# A nanobody against the HopJ type III effector protein

Let's begin with a methionine. It sat in a helix of our target, the HopJ type III effector protein, offering a greasy side chain to lean on and a backbone to hydrogen-bond with. Every structure and outcome here was computed, with each substitution judged from a predicted interface, and nothing was measured.

The target sequence: MAQALLEQLKNGQAKFADVMSYIEQHYTHTPTAFQNGAQHNASTENQGSAKVFSFAQLNGLNPEDTLALFAEHYAVVLATPESTDHQNIRQFMQHGWQGIKFEGQALAAK

The starting nanobody, numbered sequentially along its chain: QVQLQESGGGLVQAGGSLRLSCAASGINFGIFTSAWYRQTPGKQRERIAIIDSEGRTDYVDSVKGRFTISRDDAKNTMYLQMNSLIPEDTAVYYCNLEINFGGLTVDFWGRGTQVTVSS

Computed backbone of the complex, before any changes:
């Protein structure tokens, strides 16, 4: 269950690397292309984001909990509203799940 | 580039109704917690209604049963329906979107819209 990890993230006690390690421990990742609002992501691009969004979908997370999985990167986005970095985070804040479309299955449970 | 814009304020007689709207761009109301605040001269800004990402609502006692906060996710717009208005409801009304994460609190505010209730 991802609830303990989410609590650690919201308290600032976990990092993005911890999220990636957790997903890698429980899922096999296949590089997969996906659209996120205005951001197109080829299968060779932004696969950390692919893992976050696929993991969140498989576990039924609401959008705000999904954003928390980006950990310190989400904090950077929140502190820099005028910047254009981290487009997958910024696009999801604007469009939520309606802007996400995968071209295949990015994660399979082990 | 987050912007919140209120509309719908104005002058209304006591007992009347108004509907306030707040349109958002660059951010999504349906993902975060948002609220309506109001402020009268000489007093601190007061949160009067709140709606969370799951659509759950809460109100201060002074507006319960008369005001309804709601959200239209397709239009990315939050509303405040104000019924049975009384002169004490006269205030500038502000929409707000608040994000809390990792000890950081970020608030986005509209410019406010004046509501004046005459007796």
């Amino acid at each position: 269950m991802a609830q303990a990890l989410l609590e650690q993230l919201k308290n600032g006690q976990a990092k993005f690397a911890d999220v990636m390690s957790y997903i890698e421990q429980h899922y096999t990742h296949t590089p997969t292309a996906f659209q996120n609002g205005a951001q197109h992501n080829a299968s060779t691009e932004n696969q950390g984001s692919a893992k976050v969004f696929s993991f969140a979908q498989l576990n039924g997370l609401n959008p705000e909990d999904t954003l928390a999985l980006f950990a310190e990167h989400y904090a950077v986005v929140l502190a820099t509203p005028e910047s254009t970095d981290h487009q997958n985070i910024r696009q999801f804040m604007q469009h939520g799940w309606q802007g996400i479309k995968f071209e295949g299955q990015a994660l399979a449970a082990k | 580039q987050v912007q919140l814009q209120e509309s719908g304020g104005g002058l209304v007689q006591a007992g009347g109704s108004l509907r306030l709207s707040c349109a958002a761009s660059g951010i999504n109301f349906g993902i975060f917690t948002s609220a309506w605040y109001r402020q009268t001269p000489g007093k601190q800004r007061e949160r009067i209604a709140i709606i969370d990402s799951e659509g759950r609502t809460d109100y201060v006692d002074s507006v319960k049963g008369r005001f309804t906060i709601s959200r239209d996710d397709a239009k990315n717009t939050m509303y405040l329906q104000m019924n049975s208005l009384i002169p004490e409801d006269t205030a500038v009304y502000y929409c707000n979107l608040e994000i809390n994460f990792g000890g950081l609190t970020v608030d986005f505010w509209g410019r406010g819209t004046q509501v004046t209730v005459s007796s």

That methionine was Met93. From the nanobody's CDR1, Asn28 hydrogen-bonded to its backbone, while Ile31 and Phe32 rested against it. In CDR3, Phe101 lay among the target's Leu9, Lys10, Ala68, Ala71, Tyr74, Ala75 and Leu78, and Ile99, Leu104 and Val106 also met Leu78. Each mutant was built on the running best and compared with it.

## Ile31Phe

Ile31Phe was predicted to boost binding. The isoleucine had touched the target's Pro63, Met93 and Gly96; the ring kept these and reached His95, although CDR3 loosened its hold on Leu78. A broader hydrophobic face probably covered this patch better, and the mutant became the running best.

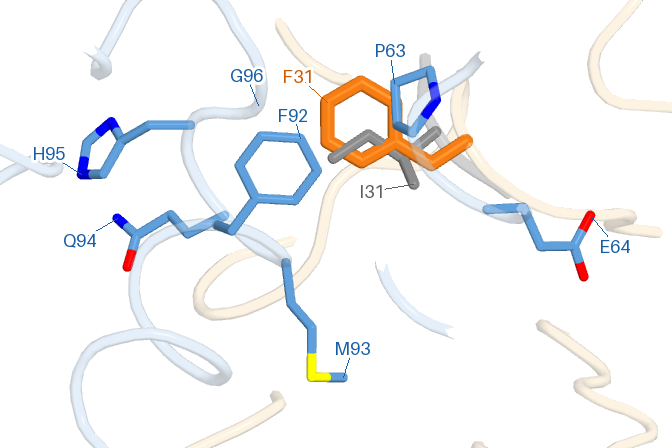
Ile31Phe near the target's Pro63, Met93, His95 and Gly96, with the old side chain gray, the new one orange and target residues blue. Throughout, dashed lines are the polar contacts of just the one model drawn; only those that persist from model to model count as bonds in the text.

## Asn28Arg+Gly102Asp

Asn28Arg+Gly102Asp ranked far worse. Arg28 kept the backbone bond to the target's Met93 but lost the asparagine's bond to Gln94. In CDR3, Asp102 kept the backbone bond to target Lys10 and added one to Gly12. Those contacts hardly explained the drop, though either new charge may have been costly to shield from water.

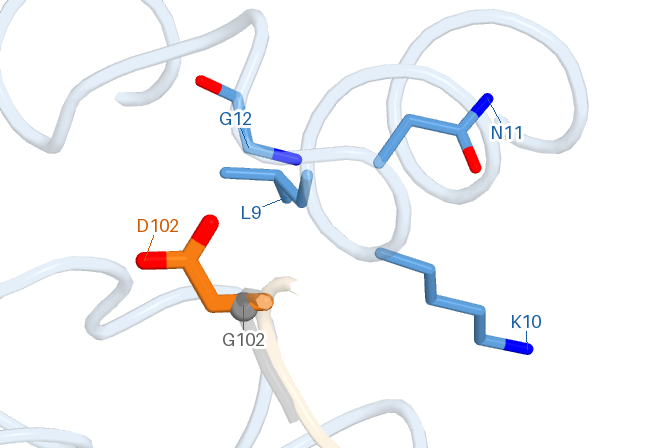
Gly102Asp beside the target's Leu9, Lys10, Asn11 and Gly12.

## Asn28Lys+Gly102Glu

Asn28Lys+Gly102Glu was predicted to diminish binding. Lys28 traded the bond to target Gln94 for contact with His95, and Glu102 lay against Gly12 without the glycine's backbone bond to Lys10. Neither charge found a salt bridge to compensate.

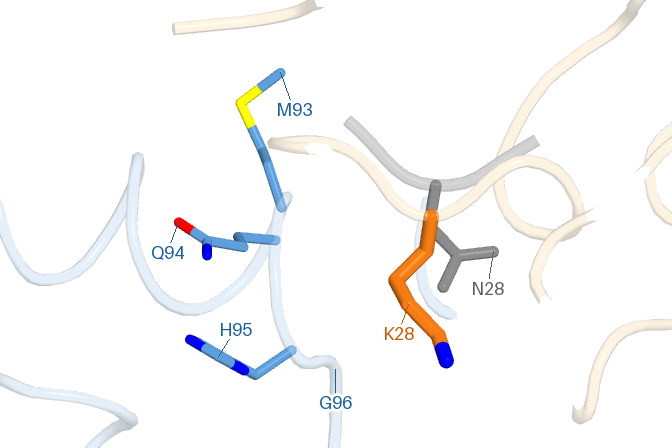
Asn28Lys beside the target's Met93, Gln94 and His95.

## Asn28Val+Leu104Val

Asn28Val+Leu104Val ranked better and was carried forward. Val28 gave up the bond to target Gln94, kept the backbone bond to Met93 and leaned on His95. Val104 reached target Leu78 and Ala79, where the leucine had lost steady contact. The pose also shifted, bringing binder Phe31 onto target Phe92, Phe32 back onto Met93, and Ser53 into a hydrogen bond with Glu64. Compact side chains may have let the loops settle, but we couldn't credit either valine alone.

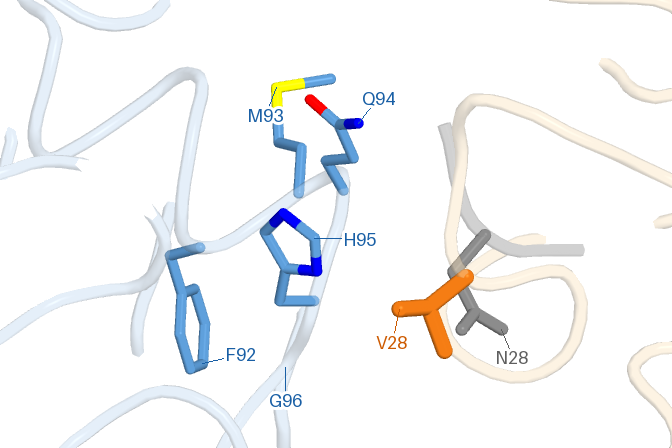
Asn28Val beside the target's Phe92, Met93, Gln94 and His95.

## Phe32Arg

Phe32Arg was predicted to be highly damaging. The ring had rested on the target's Leu67 and Met93, whereas arginine only grazed Glu64, Leu67 and Tyr74. Next door, binder Phe31 slipped off target Phe92 and Gly96. A flexible, charged chain was apparently a poor replacement on this greasy surface, even with an acid nearby.

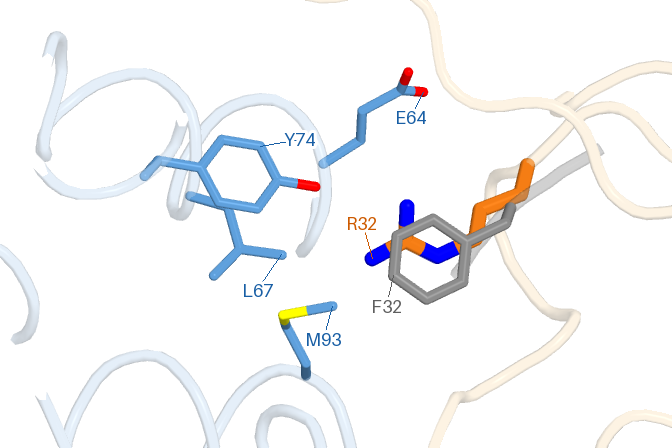
Phe32Arg among the target's Glu64, Leu67, Tyr74 and Met93.

## Thr33Pro+Asp58Asn

Thr33Pro+Asp58Asn was predicted to be tolerated, with essentially no change in rank. Neither original residue had held the target steadily. Pro33 merely brushed target Glu64, Asn58 in CDR2 stayed clear, and binder Glu54 lost its hydrogen bond to target Asn62. The running best stood.

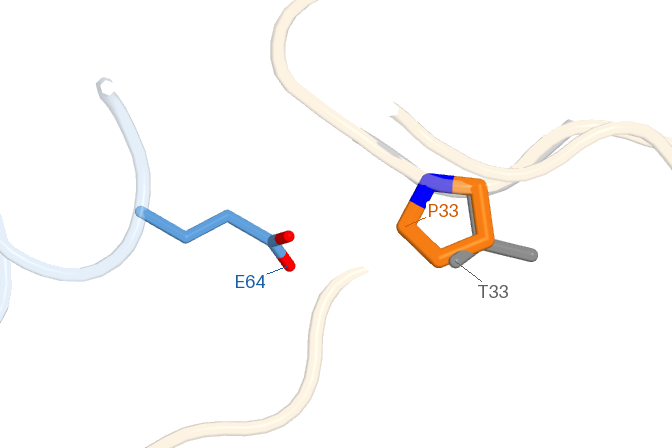
Thr33Pro near the target's Glu64.

## Phe32Leu

Phe32Leu ranked far worse. Leucine was hydrophobic too, yet it made no steady contact where the ring had met target Leu67 and Met93, and binder Phe31 again left Phe92 and Gly96. So greasiness wasn't enough: the position seemed to need the ring's reach and shape, perhaps also to brace its neighbor.

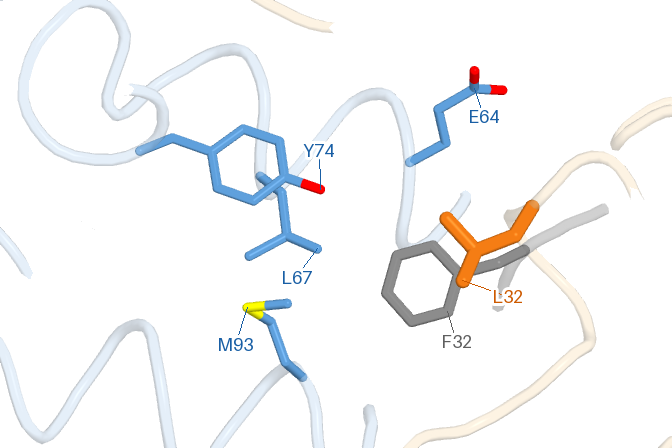
Phe32Leu with the target's Glu64, Leu67, Tyr74 and Met93.

## Gly26Tyr+Val28His

Gly26Tyr+Val28His was predicted to weaken binding sharply. The nanobody took a different pose, with His28 against target Glu64 and without the valine's hold on Met93 and His95. Tyr26 found no lasting partner, where glycine had skimmed Gln94. Either ring might have been too bulky for the earlier arrangement.

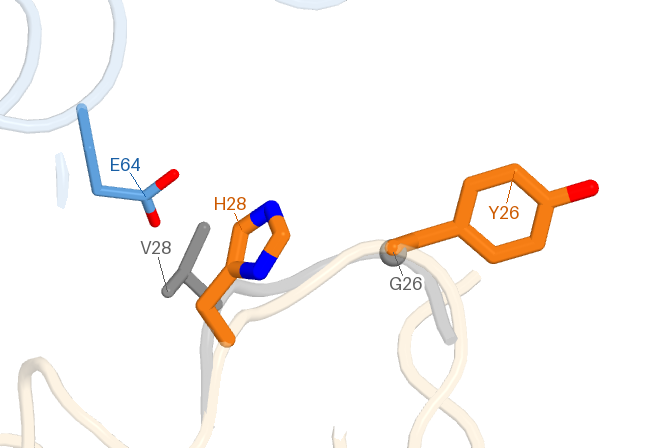
Gly26Tyr+Val28His with the target's Glu64, the old binder laid onto the new pose.

## Ile99Met+Phe101Pro

Ile99Met+Phe101Pro ranked far worse. Ile99 had touched target Leu78, and Phe101 had stretched from Leu9 to Ala75, but the mutant couldn't be placed reliably, so we had no new contacts to read. Proline, which removed the ring and constrained the backbone, was a plausible but unproven cause.

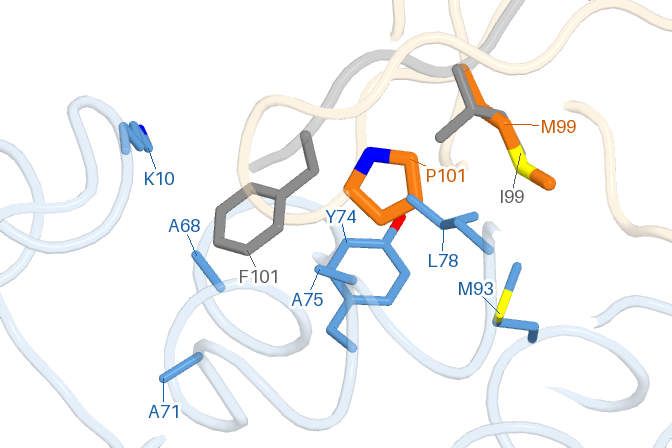
Ile99Met+Phe101Pro laid onto the earlier design's pose, near the target's Lys10, Tyr74, Ala75 and Leu78.

## Ser53Asn+Ile99Phe

Ser53Asn+Ile99Phe was predicted to diminish binding greatly. Asn53 in CDR2 still hydrogen-bonded to target Glu64, though without the serine's close packing, and binder Glu54 let go of Asn62. Phe99 kept target Leu78 and added Met93. Crowding was possible, but the contacts left the size of the loss unexplained.

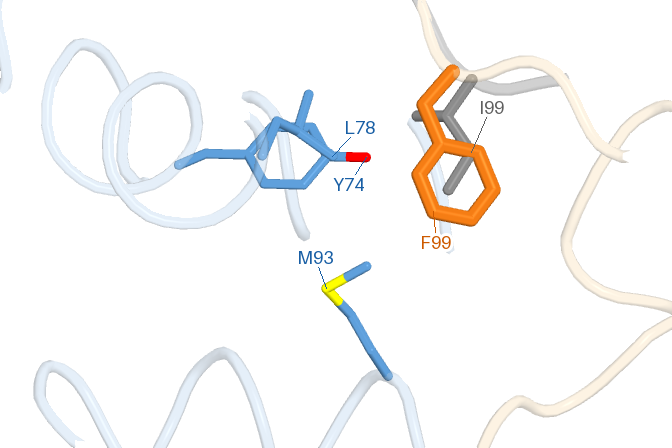
Ile99Phe among the target's Tyr74, Leu78 and Met93.

## Glu54Asp+Phe101Leu

Glu54Asp+Phe101Leu ranked worse. In a different pose, Asp54 exchanged the bond to target Asn62 for a salt bridge with Lys10, while coming near the like-charged Glu7. Leu101 held target Ala71, Tyr74 and Ala75 but lost Leu9, Lys10 and Ala68, suggesting that it couldn't span the hollow as the ring had.

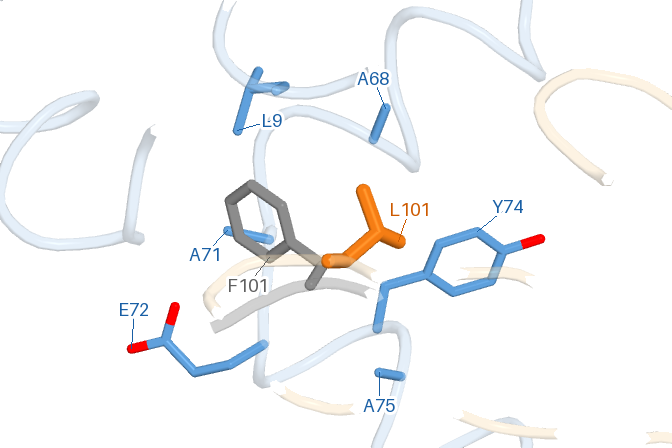
Phe101Leu near the target's Leu9, Ala68, Ala71, Tyr74 and Ala75, the old binder laid onto the new pose.

## Val28Thr

Val28Thr was predicted to weaken binding. This was a clean comparison, a hydroxyl replacing a methyl. Threonine added hydrogen bonds to the backbone of target Met93 and Gln94 but lost the contact with His95. Nonpolar packing was apparently worth more here, perhaps because the new bonds only replaced bonds to water.

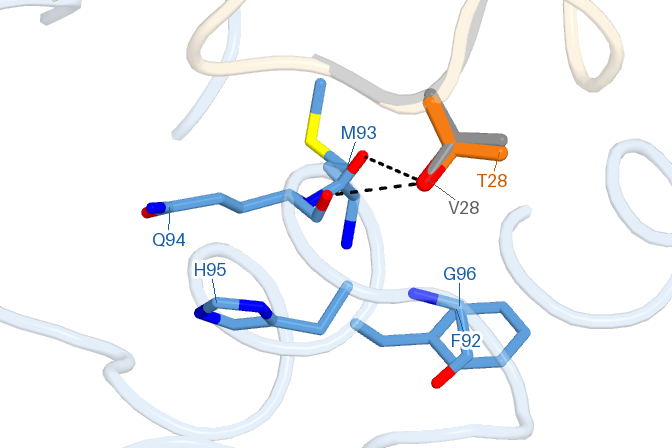
Val28Thr beside the target's Met93, Gln94 and His95.

## Ser34Met+Asp58Asn+Gly102Arg

Ser34Met+Asp58Asn+Gly102Arg ranked about level with the running best. Binder positions 34 and 58 had no steady contact before or after. Gly102 had only grazed target Ala75, whereas arginine hydrogen-bonded to the backbone of Leu9 and Ala14 and lay against Gly12 and Ala71. Those additions brought no net gain, and the mutant was set aside.

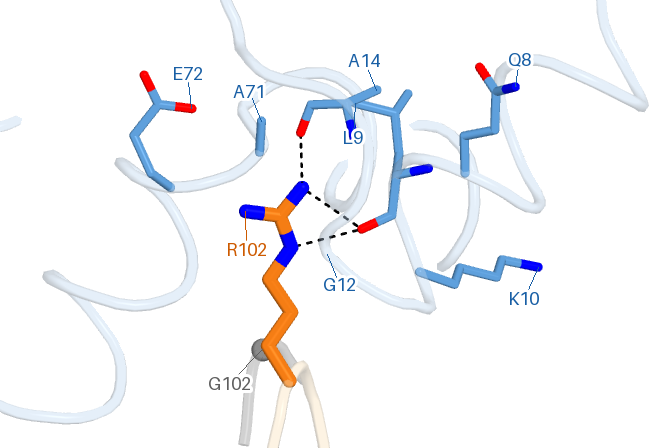
Gly102Arg among the target's Leu9, Gly12, Ala14 and Ala71.

## Gly30Ser+Thr33Pro+Gly102Arg

Gly30Ser+Thr33Pro+Gly102Arg was predicted to be advantageous and became the running best. Arg102 again reached the backbone of target Leu9 and Ala14, a natural job for a long hydrogen-bond donor. Ser30, like the glycine, made no steady contact, and Pro33 just brushed target Glu64. Both may have stiffened CDR1, but since Pro33 and Arg102 had each appeared in neutral mutants, the credit belonged to the combination.

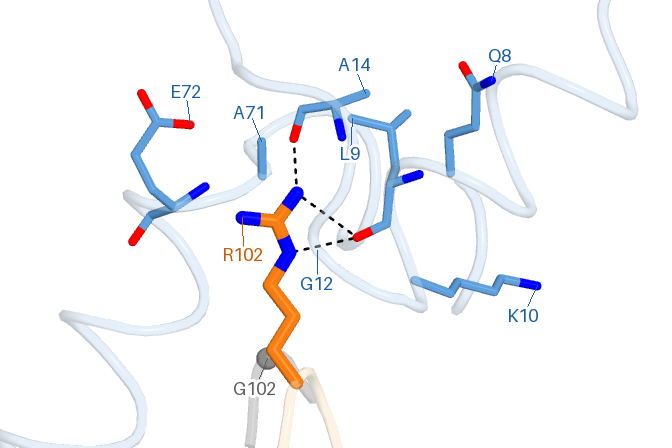
Gly102Arg with the target's Leu9, Lys10, Gly12, Ala14 and Ala71.

## Gly26Thr

Gly26Thr ranked far worse. Both residues only skimmed target Gln94, while binder Phe32 lost Met93 and Phe101 gained Leu78. Direct contacts explained little. Glycine may have allowed a backbone bend at the start of CDR1 that larger residues resisted, which would also fit the tyrosine mutant.

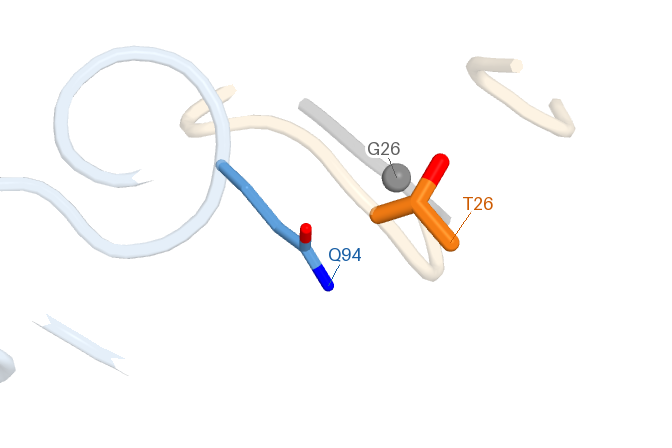
Gly26Thr near the target's Gln94.

## Phe32Leu+Ile99Leu

Phe32Leu+Ile99Leu was predicted to be very damaging. Leu99 preserved the contact with target Leu78, but Leu32 left Leu67 and Met93 and only grazed Glu64. Binder Phe31 once more lost Phe92 and Gly96. This echoed Phe32Leu alone, making that substitution the likelier cause.

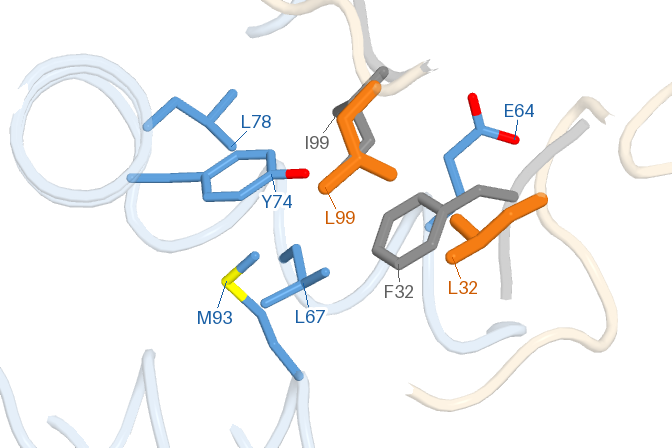
Phe32Leu+Ile99Leu with the target's Glu64, Leu67, Leu78 and Met93.

## Val28Asn+Phe31Trp+Ile99Val

Val28Asn+Phe31Trp+Ile99Val ranked far worse. Asn28 kept the backbone bond to target Met93 but lost His95, and Val99 still met Leu78. Trp31 retained the phenylalanine's partners and spread onto target Leu67, while binder Phe32 lost both Leu67 and Met93 and Ser53 lost its bond to Glu64. The larger ring may have displaced its neighbor, though it wasn't tested alone.

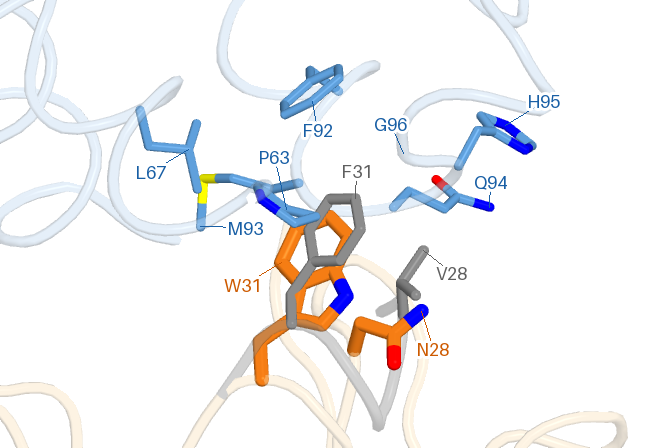
Val28Asn+Phe31Trp near the target's Pro63, Leu67, Phe92, Met93 and His95.

## Ile27Val+Ser53Ala+Phe101Ser

Ile27Val+Ser53Ala+Phe101Ser was predicted to weaken binding severely. Binder position 27 stayed marginal, Ala53 had no hydroxyl to offer target Glu64, and Ser101 kept only Tyr74. Binder Arg102 picked up target Glu72 and Ala75, but that probably couldn't make up for a vacated hollow and a lost hydrogen bond.

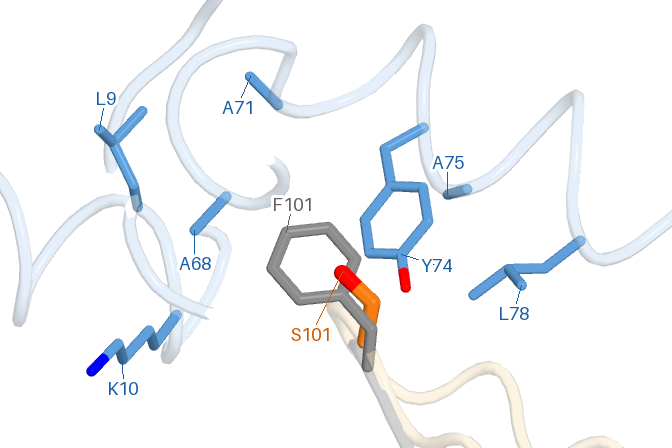
Phe101Ser among the target's Leu9, Lys10, Ala68, Ala71, Tyr74 and Ala75.

## Phe32Ser+Phe101Val

Phe32Ser+Phe101Val ranked far worse, and no reliable binding arrangement emerged. One ring had covered target Leu67 and Met93, the other the hollow beside Tyr74. Shrinking both presumably left too little to anchor either loop.

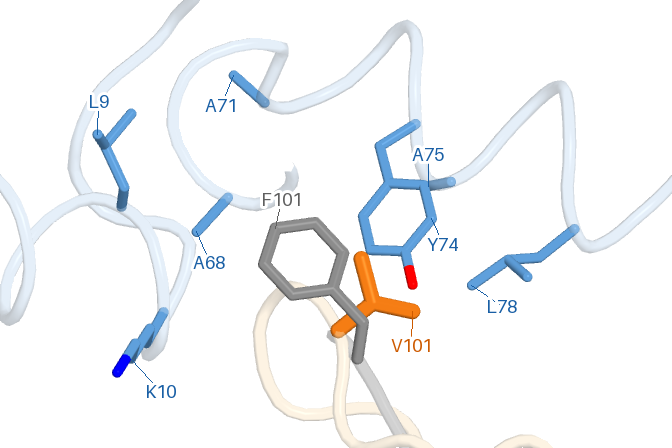
Phe101Val, laid out with the target's Leu9, Lys10, Ala68, Ala71, Tyr74 and Ala75.

## What the predictions favored

The overall best carried Asn28Val+Gly30Ser+Ile31Phe+Thr33Pro+Gly102Arg+Leu104Val. It ranked far better than the start, and its interface was predicted with confidence.

Its sequence: QVQLQESGGGLVQAGGSLRLSCAASGIVFSFFPSAWYRQTPGKQRERIAIIDSEGRTDYVDSVKGRFTISRDDAKNTMYLQMNSLIPEDTAVYYCNLEINFRGVTVDFWGRGTQVTVSS

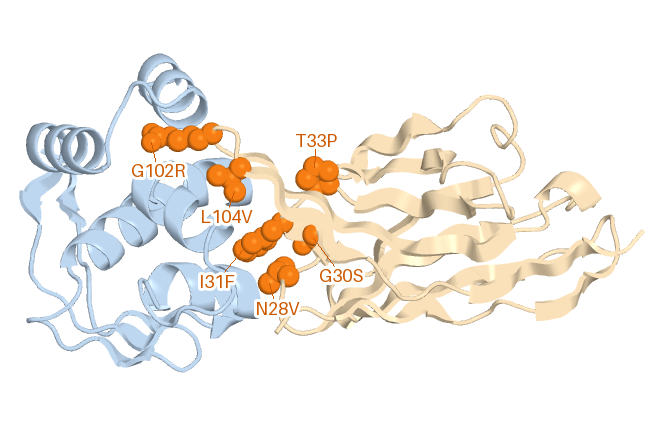
The whole final complex, with the target pale blue, the binder pale orange and side chains that differ from the start as orange spheres.

So what did this target want? Around its Met93, the predictions favored a pair of phenylalanines at binder positions 31 and 32, the first also covering Pro63, Phe92 and Gly96, the second Leu67. At binder position 28 they favored a small nonpolar side chain against target His95, with the backbone bonded to Met93.

In CDR3, they favored phenylalanine at 101, bridging from the target's Leu9 and Lys10 to Tyr74 and Ala75, with aliphatic residues at 99, 104 and 106 around Leu78. The accompanying polar contacts ran from binder Ser53 to target Glu64, and from binder Arg102 to the backbone of Leu9 and Ala14, though neither was shown to help by itself.

The clearest things to avoid were replacing binder Gly26 or Phe32 and making position 28 polar. Mutants that lost Phe101, enlarged position 31 to tryptophan or put an acid at 102 also ranked worse, always alongside other substitutions. Above all, the predictions favored keeping the aromatic rings seated, and extra hydrogen bonds were no substitute for that fit.